# Designing a minibinder for a 3-hydroxyacyl-ACP dehydratase

The binder covers a surface made of an exposed strand edge, a largely hydrophobic helix and the loops beside them. The target is a 3-hydroxyacyl-ACP dehydratase from Desulfuromonadaceae, and the binder has 78 residues. All structures and changes in binding described here are computed, not measured.

Target: MKRAIAAAGTELRREAEGGARVFCLPADFPGFAGHFPGYPVLPAVLQVLAAQVLVEELRGRPLYLAKLERAKFLRPVRPGEPLRVECRPRRGSWEARLAVEGEPAATFAMTLVEEDEG

Starting binder: NRPKLKKSKVEAEIIPFKNSKGEEIPAIDNIKVTLEDGKEAEIPFGHPTKDAVKEMKVNIKIDLEEVYEEALEILKKQ

The predicted pose of the binder on its target:
């Protein structure tokens, strides 16, 4: 799944304290399977995973979700819609903002850790 | 001896969902993850709503990709 998400994104734009990418997920993207037949909508869990993929690229290593906080999912994200994902570091976590053409789609805070972290 | 990412047991709660055409389809409502040490998290699969203010919380170390893929396999077996 992570590889399919990364392949759908633009190149990472590194910013002073974080980064951003735009993901355009085609209708045949495997993440729409089972959500829902005949009405594809990007699951909230995959929106979080897309933000995790961005941070893994910034850090240059695989990461694991240790905490998810203040998550809000504000509109459906459908095939072919450009999903802008921005992540900024904040007090040992990453603040994520997701939008489609300027309209907020999701916001959340995630703590991402390496495999050997407690 | 450092704990690695623990193996997760994934349960998916399946509910009927009425799509925009009025058809009822099976959909994942919630994912429950239980680690080998008994620690648990619930991950709403999430249907975007206009008033989705409820916080999704995860407070255990998980492989989110693996959890999603296991939940999707459970749905396919329904």
């Amino acid at each position: 799944m992570k590889r399919a998400i990364a392949a759908a994104g633009t190149e990472l734009r590194r910013e002073a304290e974080g980064g951003a990418r735009v993901f355009c997920l085609p209708a045949d993207f495997p993440g729409f399977a089972g959500h829902f037949p005949g009405y594809p909508v990007l699951p909230a869990v995959l929106q979080v995973l897309a933000a995790q993929v961005l941070v893994e690229e910034l850090r240059g290593r695989p990461l694991y979700l240790a905490k998810l906080e203040r998550a809000k999912f504000l509109r459906p994200v459908r095939p072919g819609e450009p999903l802008r994902v921005e992540c900024r570091p904040r007090r040992g976590s990453w603040e994520a903002r997701l939008a489609v053409e300027g309209e907020p789609a999701a916001t959340f805070a995630m703590t991402l850790v390496e495999e050997d972290e407690g | 001896n450092r704990p690695k990412l623990k193996k997760s047991k994934v349960e998916a709660e399946i509910i009927p969902f009425k799509n925009s055409k009025g058809e009822e389809i099976p959909a994942i409502d919630n994912i429950k993850v239980t680690l080998e040490d008994g620690k648990e998290a619930e991950i709403p699969f999430g249907h975007p709503t206009k008033d989705a203010v409820k916080e999704m919380k995860v407070n255990i170390k998980i492989d989110l990709e693996e959890v999603y893929e296991e939940a999707l396999e459970i749905l396919k077996k329904q």

Every swap is made in the binder, and each candidate is compared with its parent, the best design so far.

## 1. Aspartate 63 to leucine

Does predicted binding survive aspartate 63 to leucine intact? No, it weakens sharply. Binder Asp63 lies in a loop against target Tyr64, and with leucine no reliable pose emerges. The loop may need a small polar residue to hold its shape.

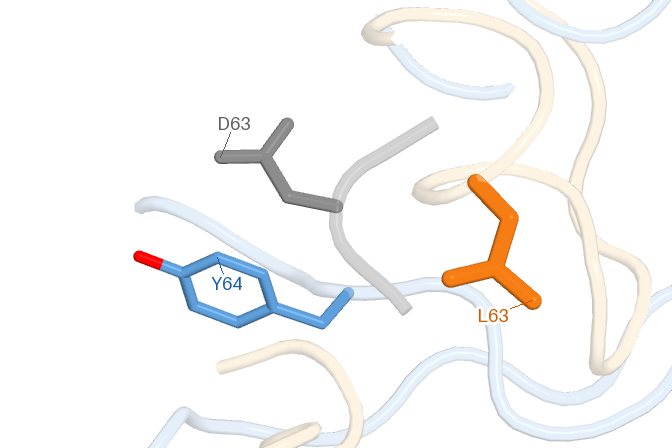
Aspartate 63 to leucine near target Tyr64, with the old side chain gray, the new orange and target residues blue. Only one of the repeated predictions is pictured each time, with dashes for its possible hydrogen bonds; the text follows the consensus of the predictions, so the two can differ.

## 2. Alanine 27 to aspartate, valine 58 to alanine

With alanine 27 to aspartate and valine 58 to alanine, is the modelled complex more or less stable? Much less stable, with no dependable pose. One swap puts charge beside target Phe36; the other trims a side chain resting on target Leu65 and Leu68. Either could be responsible.

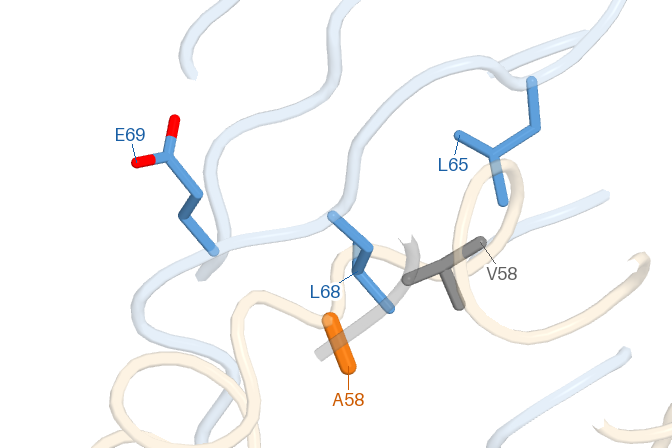
Valine 58 to alanine near target Leu65 and Leu68.

## 3. Isoleucine 25 to valine, alanine 52 to tyrosine

If I introduce isoleucine 25 to valine and alanine 52 to tyrosine, does predicted binding go down? No, it goes up, and this becomes the parent. Position 25 shifts from target Phe36 to Pro37, while binder Pro48 gains target Phe36 and Tyr39. The new tyrosine only grazes target Phe73 and Leu74. Neither swap can be credited alone.

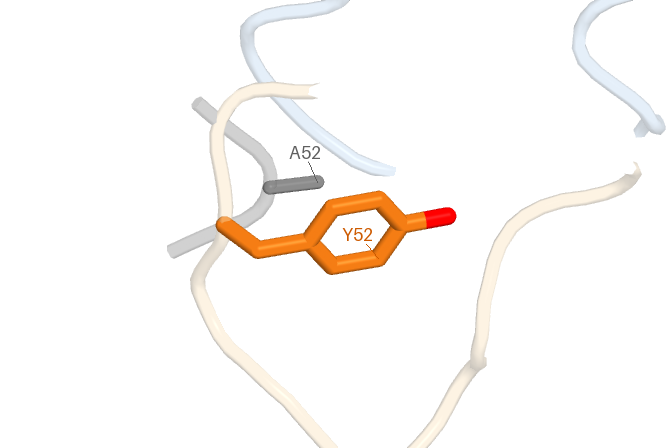
Alanine 52 to tyrosine, with no target residue close enough to draw.

## 4. Phenylalanine 17 to histidine

Is phenylalanine 17 to histidine predicted to gain affinity? No, it reduces affinity. Both rings meet target Phe36, but the more polar histidine is probably a poorer partner. Binder Met56 and Val58 also lose some packing.

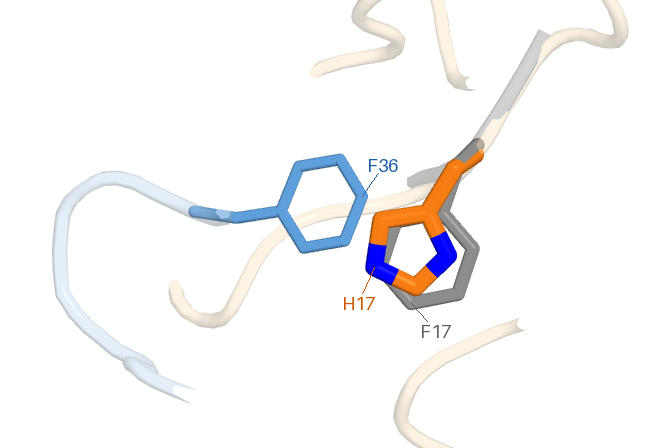
Phenylalanine 17 to histidine near target Phe36.

## 5. Histidine 47 to leucine, glutamate 55 to lysine

Does modelled binding withstand histidine 47 to leucine plus glutamate 55 to lysine? No, it weakens greatly, leaving no convincing pose. The original residues only brush target Phe36 and Ala71, respectively, so their contacts do not explain the loss.

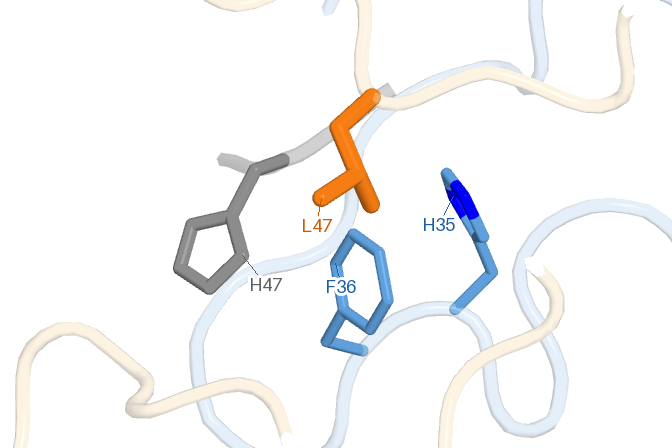
Histidine 47 to leucine near target His35 and Phe36.

## 6. Isoleucine 43 to tyrosine, valine 58 to proline

Would isoleucine 43 to tyrosine and valine 58 to proline make the computed complex more or less stable? Far less stable. Position 43 moves from target Val45 to Leu65. Position 58 loses its packing and its backbone hydrogen bond to target Leu68. Proline lacks an amide hydrogen and may disrupt strand pairing, though the tyrosine could contribute.

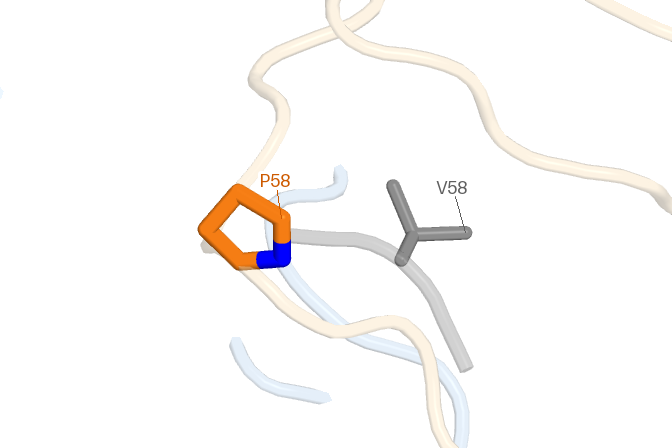
Valine 58 to proline, with no target residue within drawing range.

## 7. Leucine 64 to arginine

If I change leucine 64 to arginine, does predicted binding fall? Yes, steeply, and the pose becomes uncertain. From the binder's helix, Leu64 nestles against target Val45, Val48 and Leu49. This greasy patch probably cannot accommodate a long, charged side chain.

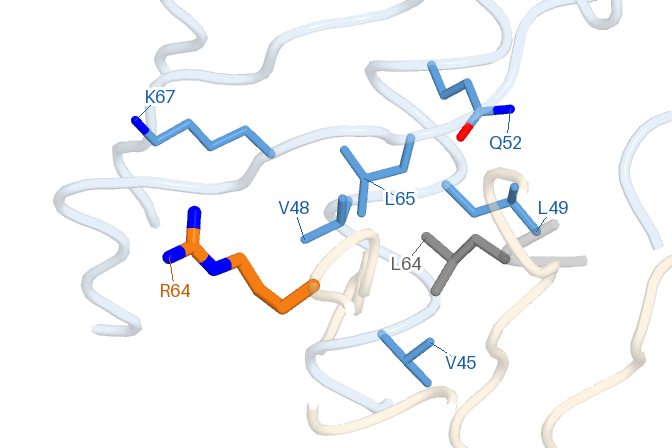
Leucine 64 to arginine near target Val45, Val48 and Leu49.

## 8. Phenylalanine 45 to methionine

Is phenylalanine 45 to methionine an expected gain in affinity? Yes, affinity improves, and the swap is kept. This loop position retains target His35 and Pro43 but gives up Val45 and a backbone bond to Ala44. Binder Tyr68 gains target Gly31. A flexible side chain may let the surroundings settle better.

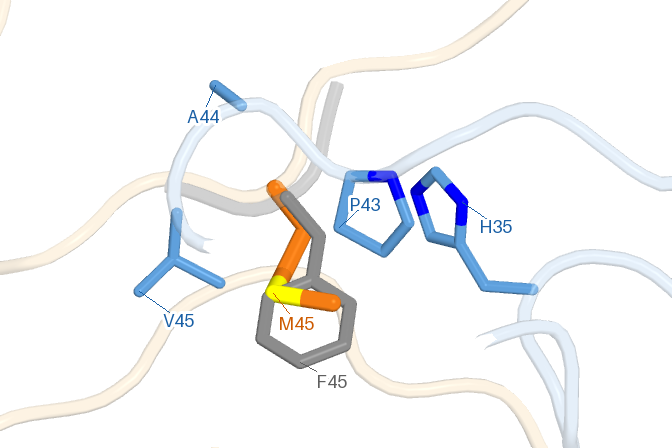
Phenylalanine 45 to methionine near target His35, Pro43 and Val45.

## 9. Isoleucine 60 to tyrosine, glutamate 69 to aspartate

Does predicted binding hold after isoleucine 60 to tyrosine and glutamate 69 to aspartate? No, it weakens severely, with no trustworthy pose. Binder Ile60 skims target Leu65 and Ala66, where tyrosine may be too bulky. Binder Glu69 hydrogen-bonds to the backbone of target Met1, which aspartate may not reach.

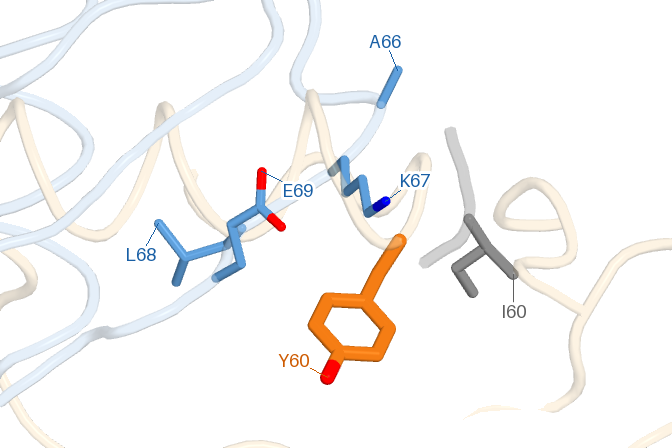
Isoleucine 60 to tyrosine near target Ala66, Lys67 and Leu68.

## 10. Isoleucine 43 to leucine, lysine 54 to valine

Do isoleucine 43 to leucine and lysine 54 to valine leave the modelled complex more or less stable? More stable, and both carry forward. Position 43 loosens on target Val45. Position 54, formerly marginal, now lies against target Phe73 and bonds to its backbone. Binder Met56 and Ile28 add backbone bonds to target Ala71 and Gly34, respectively. Valine favors strands and may extend the pairing, but it is not tested alone.

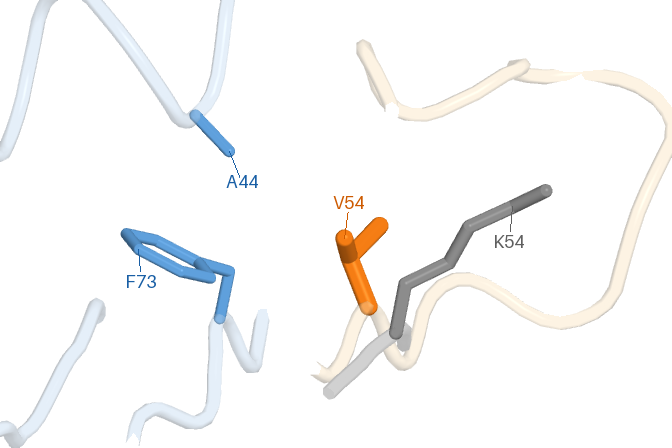
Lysine 54 to valine near target Ala44 and Phe73.

## 11. Leucine 72 to isoleucine

If I swap leucine 72 to isoleucine, does computed binding go down? No, it holds about steady, and the parent stays. Both isomers touch target Ala33 from the binder's helix, suggesting that either shape fits.

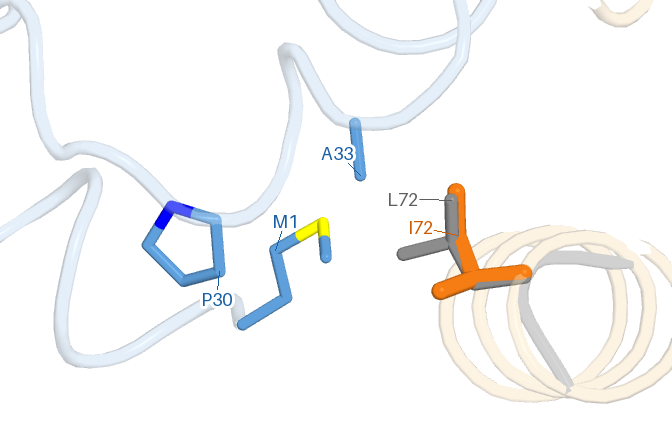
Leucine 72 to isoleucine near target Pro30 and Ala33.

## 12. Tyrosine 52 to glutamate, tyrosine 68 to phenylalanine

Do tyrosine 52 to glutamate and tyrosine 68 to phenylalanine raise predicted affinity? No, it is essentially unchanged, so neither is kept. In the parent, binder Tyr52 now rests along target Phe73 to Pro76; glutamate loses that contact. At 68, phenylalanine keeps the ring's packing but drops the hydrogen bond to target Gly31. Both lost interactions appear dispensable, unless new packing elsewhere compensates.

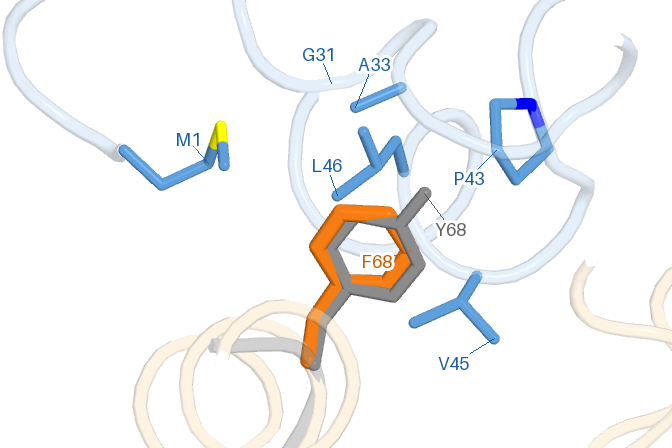
Tyrosine 68 to phenylalanine near target Gly31, Pro43 and Leu46.

## 13. Methionine 45 to valine

Does modelled binding come through methionine 45 to valine intact? No, it weakens. Contacts with target His35 and Pro43 persist, while a backbone bond to target Ala44, present in this parent, disappears. Short, branched valine, like rigid phenylalanine, may adapt less well than methionine.

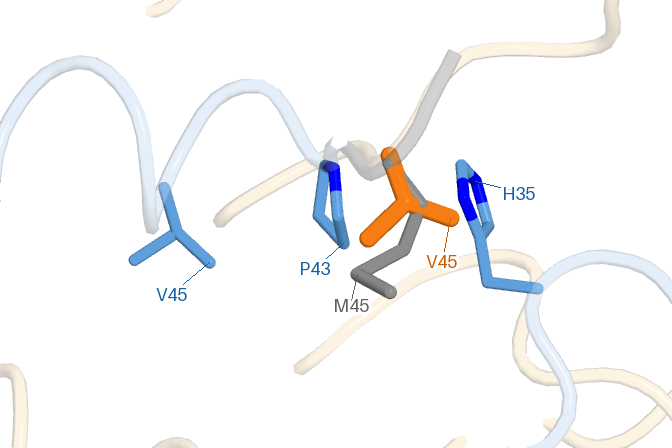
Methionine 45 to valine near target His35 and Pro43.

## 14. Leucine 75 to tyrosine

With leucine 75 to tyrosine, is the predicted complex more or less stable? More stable, giving a new parent. Near the end of the binder's helix, leucine hardly reaches target Ala33 and Gly34, whereas tyrosine lies against both. A flat ring plausibly suits these small residues, which leave the backbone exposed. Binder Ala27 and Ile28 also gain packing on that loop.

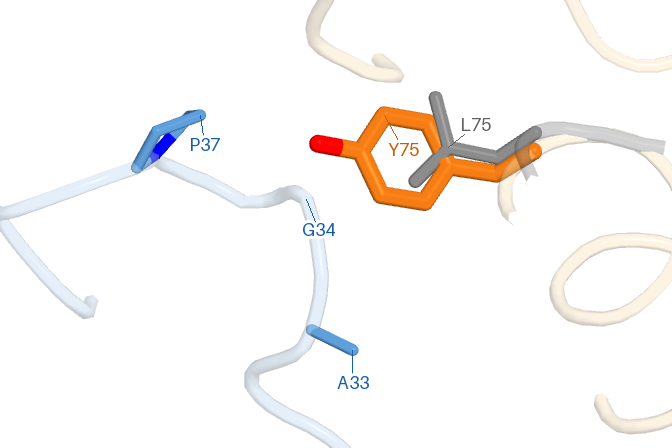
Leucine 75 to tyrosine near target Ala33, Gly34 and Pro37.

## 15. Proline 3 to valine, aspartate 51 to proline

If I introduce proline 3 to valine and aspartate 51 to proline, does expected binding go down? Yes, it drops. Position 3 only grazes the target's tail around Asp116, and position 51 has no lasting contact either way. The contacts offer no explanation.

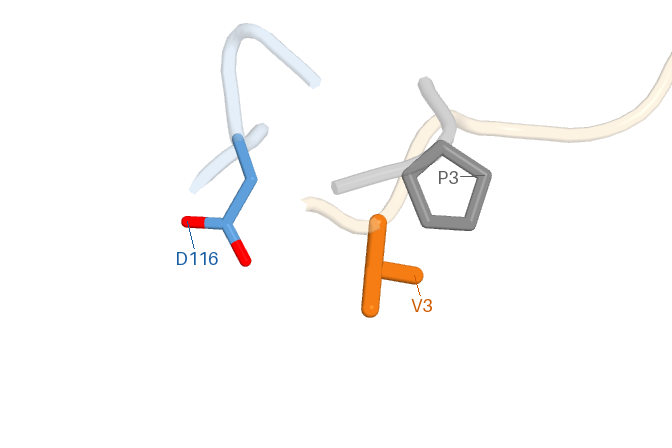
Proline 3 to valine near target Asp116.

## 16. Alanine 27 to valine

Is alanine 27 to valine a predicted gain in affinity? No, affinity falls. Both residues meet target Phe36 and Pro37, but neighboring binder Ile28 loses its packing on target Gly34. The extra bulk may push the strand away from the loop.

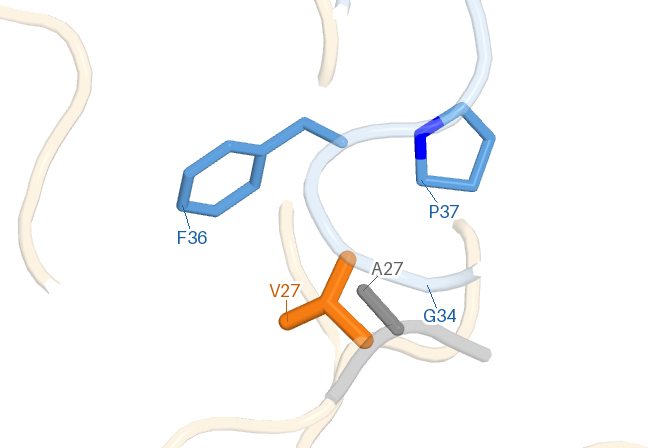
Alanine 27 to valine near target Gly34, Phe36 and Pro37.

## 17. Leucine 43 to alanine, tyrosine 68 to lysine

Does computed binding survive leucine 43 to alanine with tyrosine 68 to lysine? No, it weakens drastically, and no credible pose remains. Binder Leu43 covers target Val45, and binder Tyr68 sits among target Met1, Gly31, Pro43, Val45 and Leu46. Both swaps remove hydrophobic bulk and one adds charge, so either may be costly.

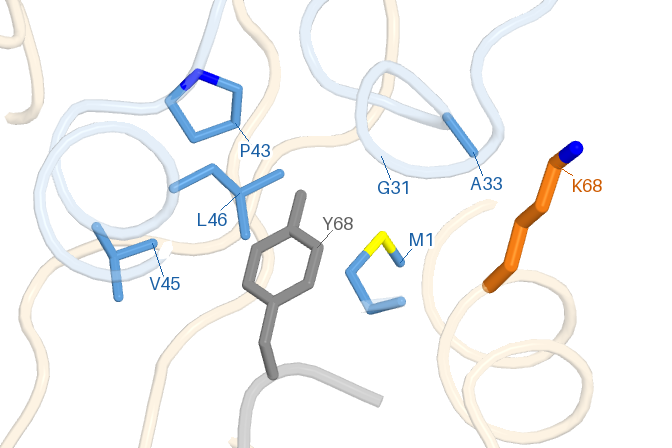
Tyrosine 68 to lysine near target Pro43, Val45 and Leu46.

## 18. Tyrosine 52 to isoleucine, valine 54 to proline

Would tyrosine 52 to isoleucine and valine 54 to proline make the modelled complex more or less stable? Less stable. Both positions lose steady contact, and backbone bonds to target Phe73 and Ala71 vanish. Since candidate 12 tolerates losing the tyrosine, proline interrupting the strand is the likelier cause.

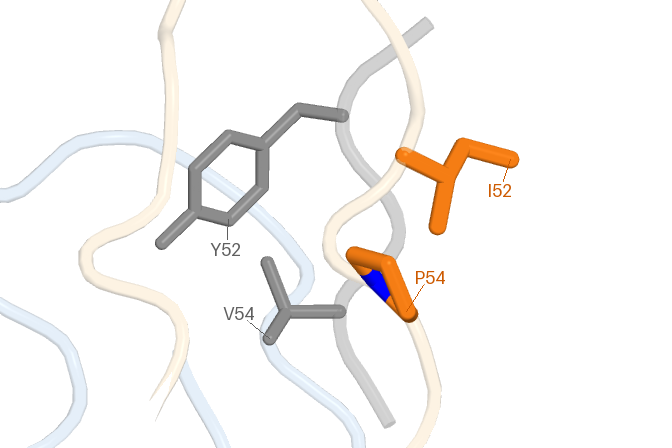
Tyrosine 52 to isoleucine and valine 54 to proline, with no target residue near enough to show.

## The best design

Candidate 14 is best overall, with a confidently modelled interface and far better predicted binding than the start. It carries binder Val25, Leu43, Met45, Tyr52, Val54 and Tyr75.

Its sequence: NRPKLKKSKVEAEIIPFKNSKGEEVPAIDNIKVTLEDGKEAELPMGHPTKDYVVEMKVNIKIDLEEVYEEALEIYKKQ

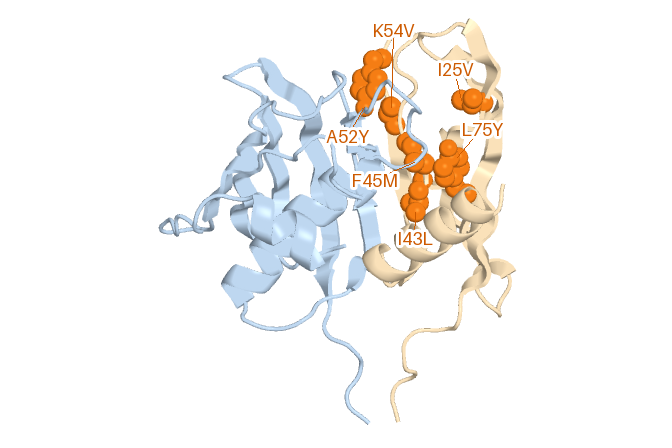
The final complex, with the target pale blue, the binder pale orange and the changed side chains as orange spheres.

## What this target wants

The predictions favor a binder strand paired with the target's exposed edge, with Val54, Met56 and Val58 bonding to target Phe73, Ala71 and Leu68, respectively. They also favor hydrophobic cover around the target's helix: leucine at binder position 64, an aromatic ring at 68 and flexible methionine at 45.

Along the target loop from Ala33 to Pro37, the preferred binder residues are phenylalanine at 17, small alanine at 27 and tyrosine at 75. Aspartate is worth keeping at 63, while 52 and 72 appear more forgiving.

The models argue against charge at 64 and added bulk at 27. On the less certain evidence of paired swaps, they also disfavor charge at 27 or 68 and proline in the pairing strand.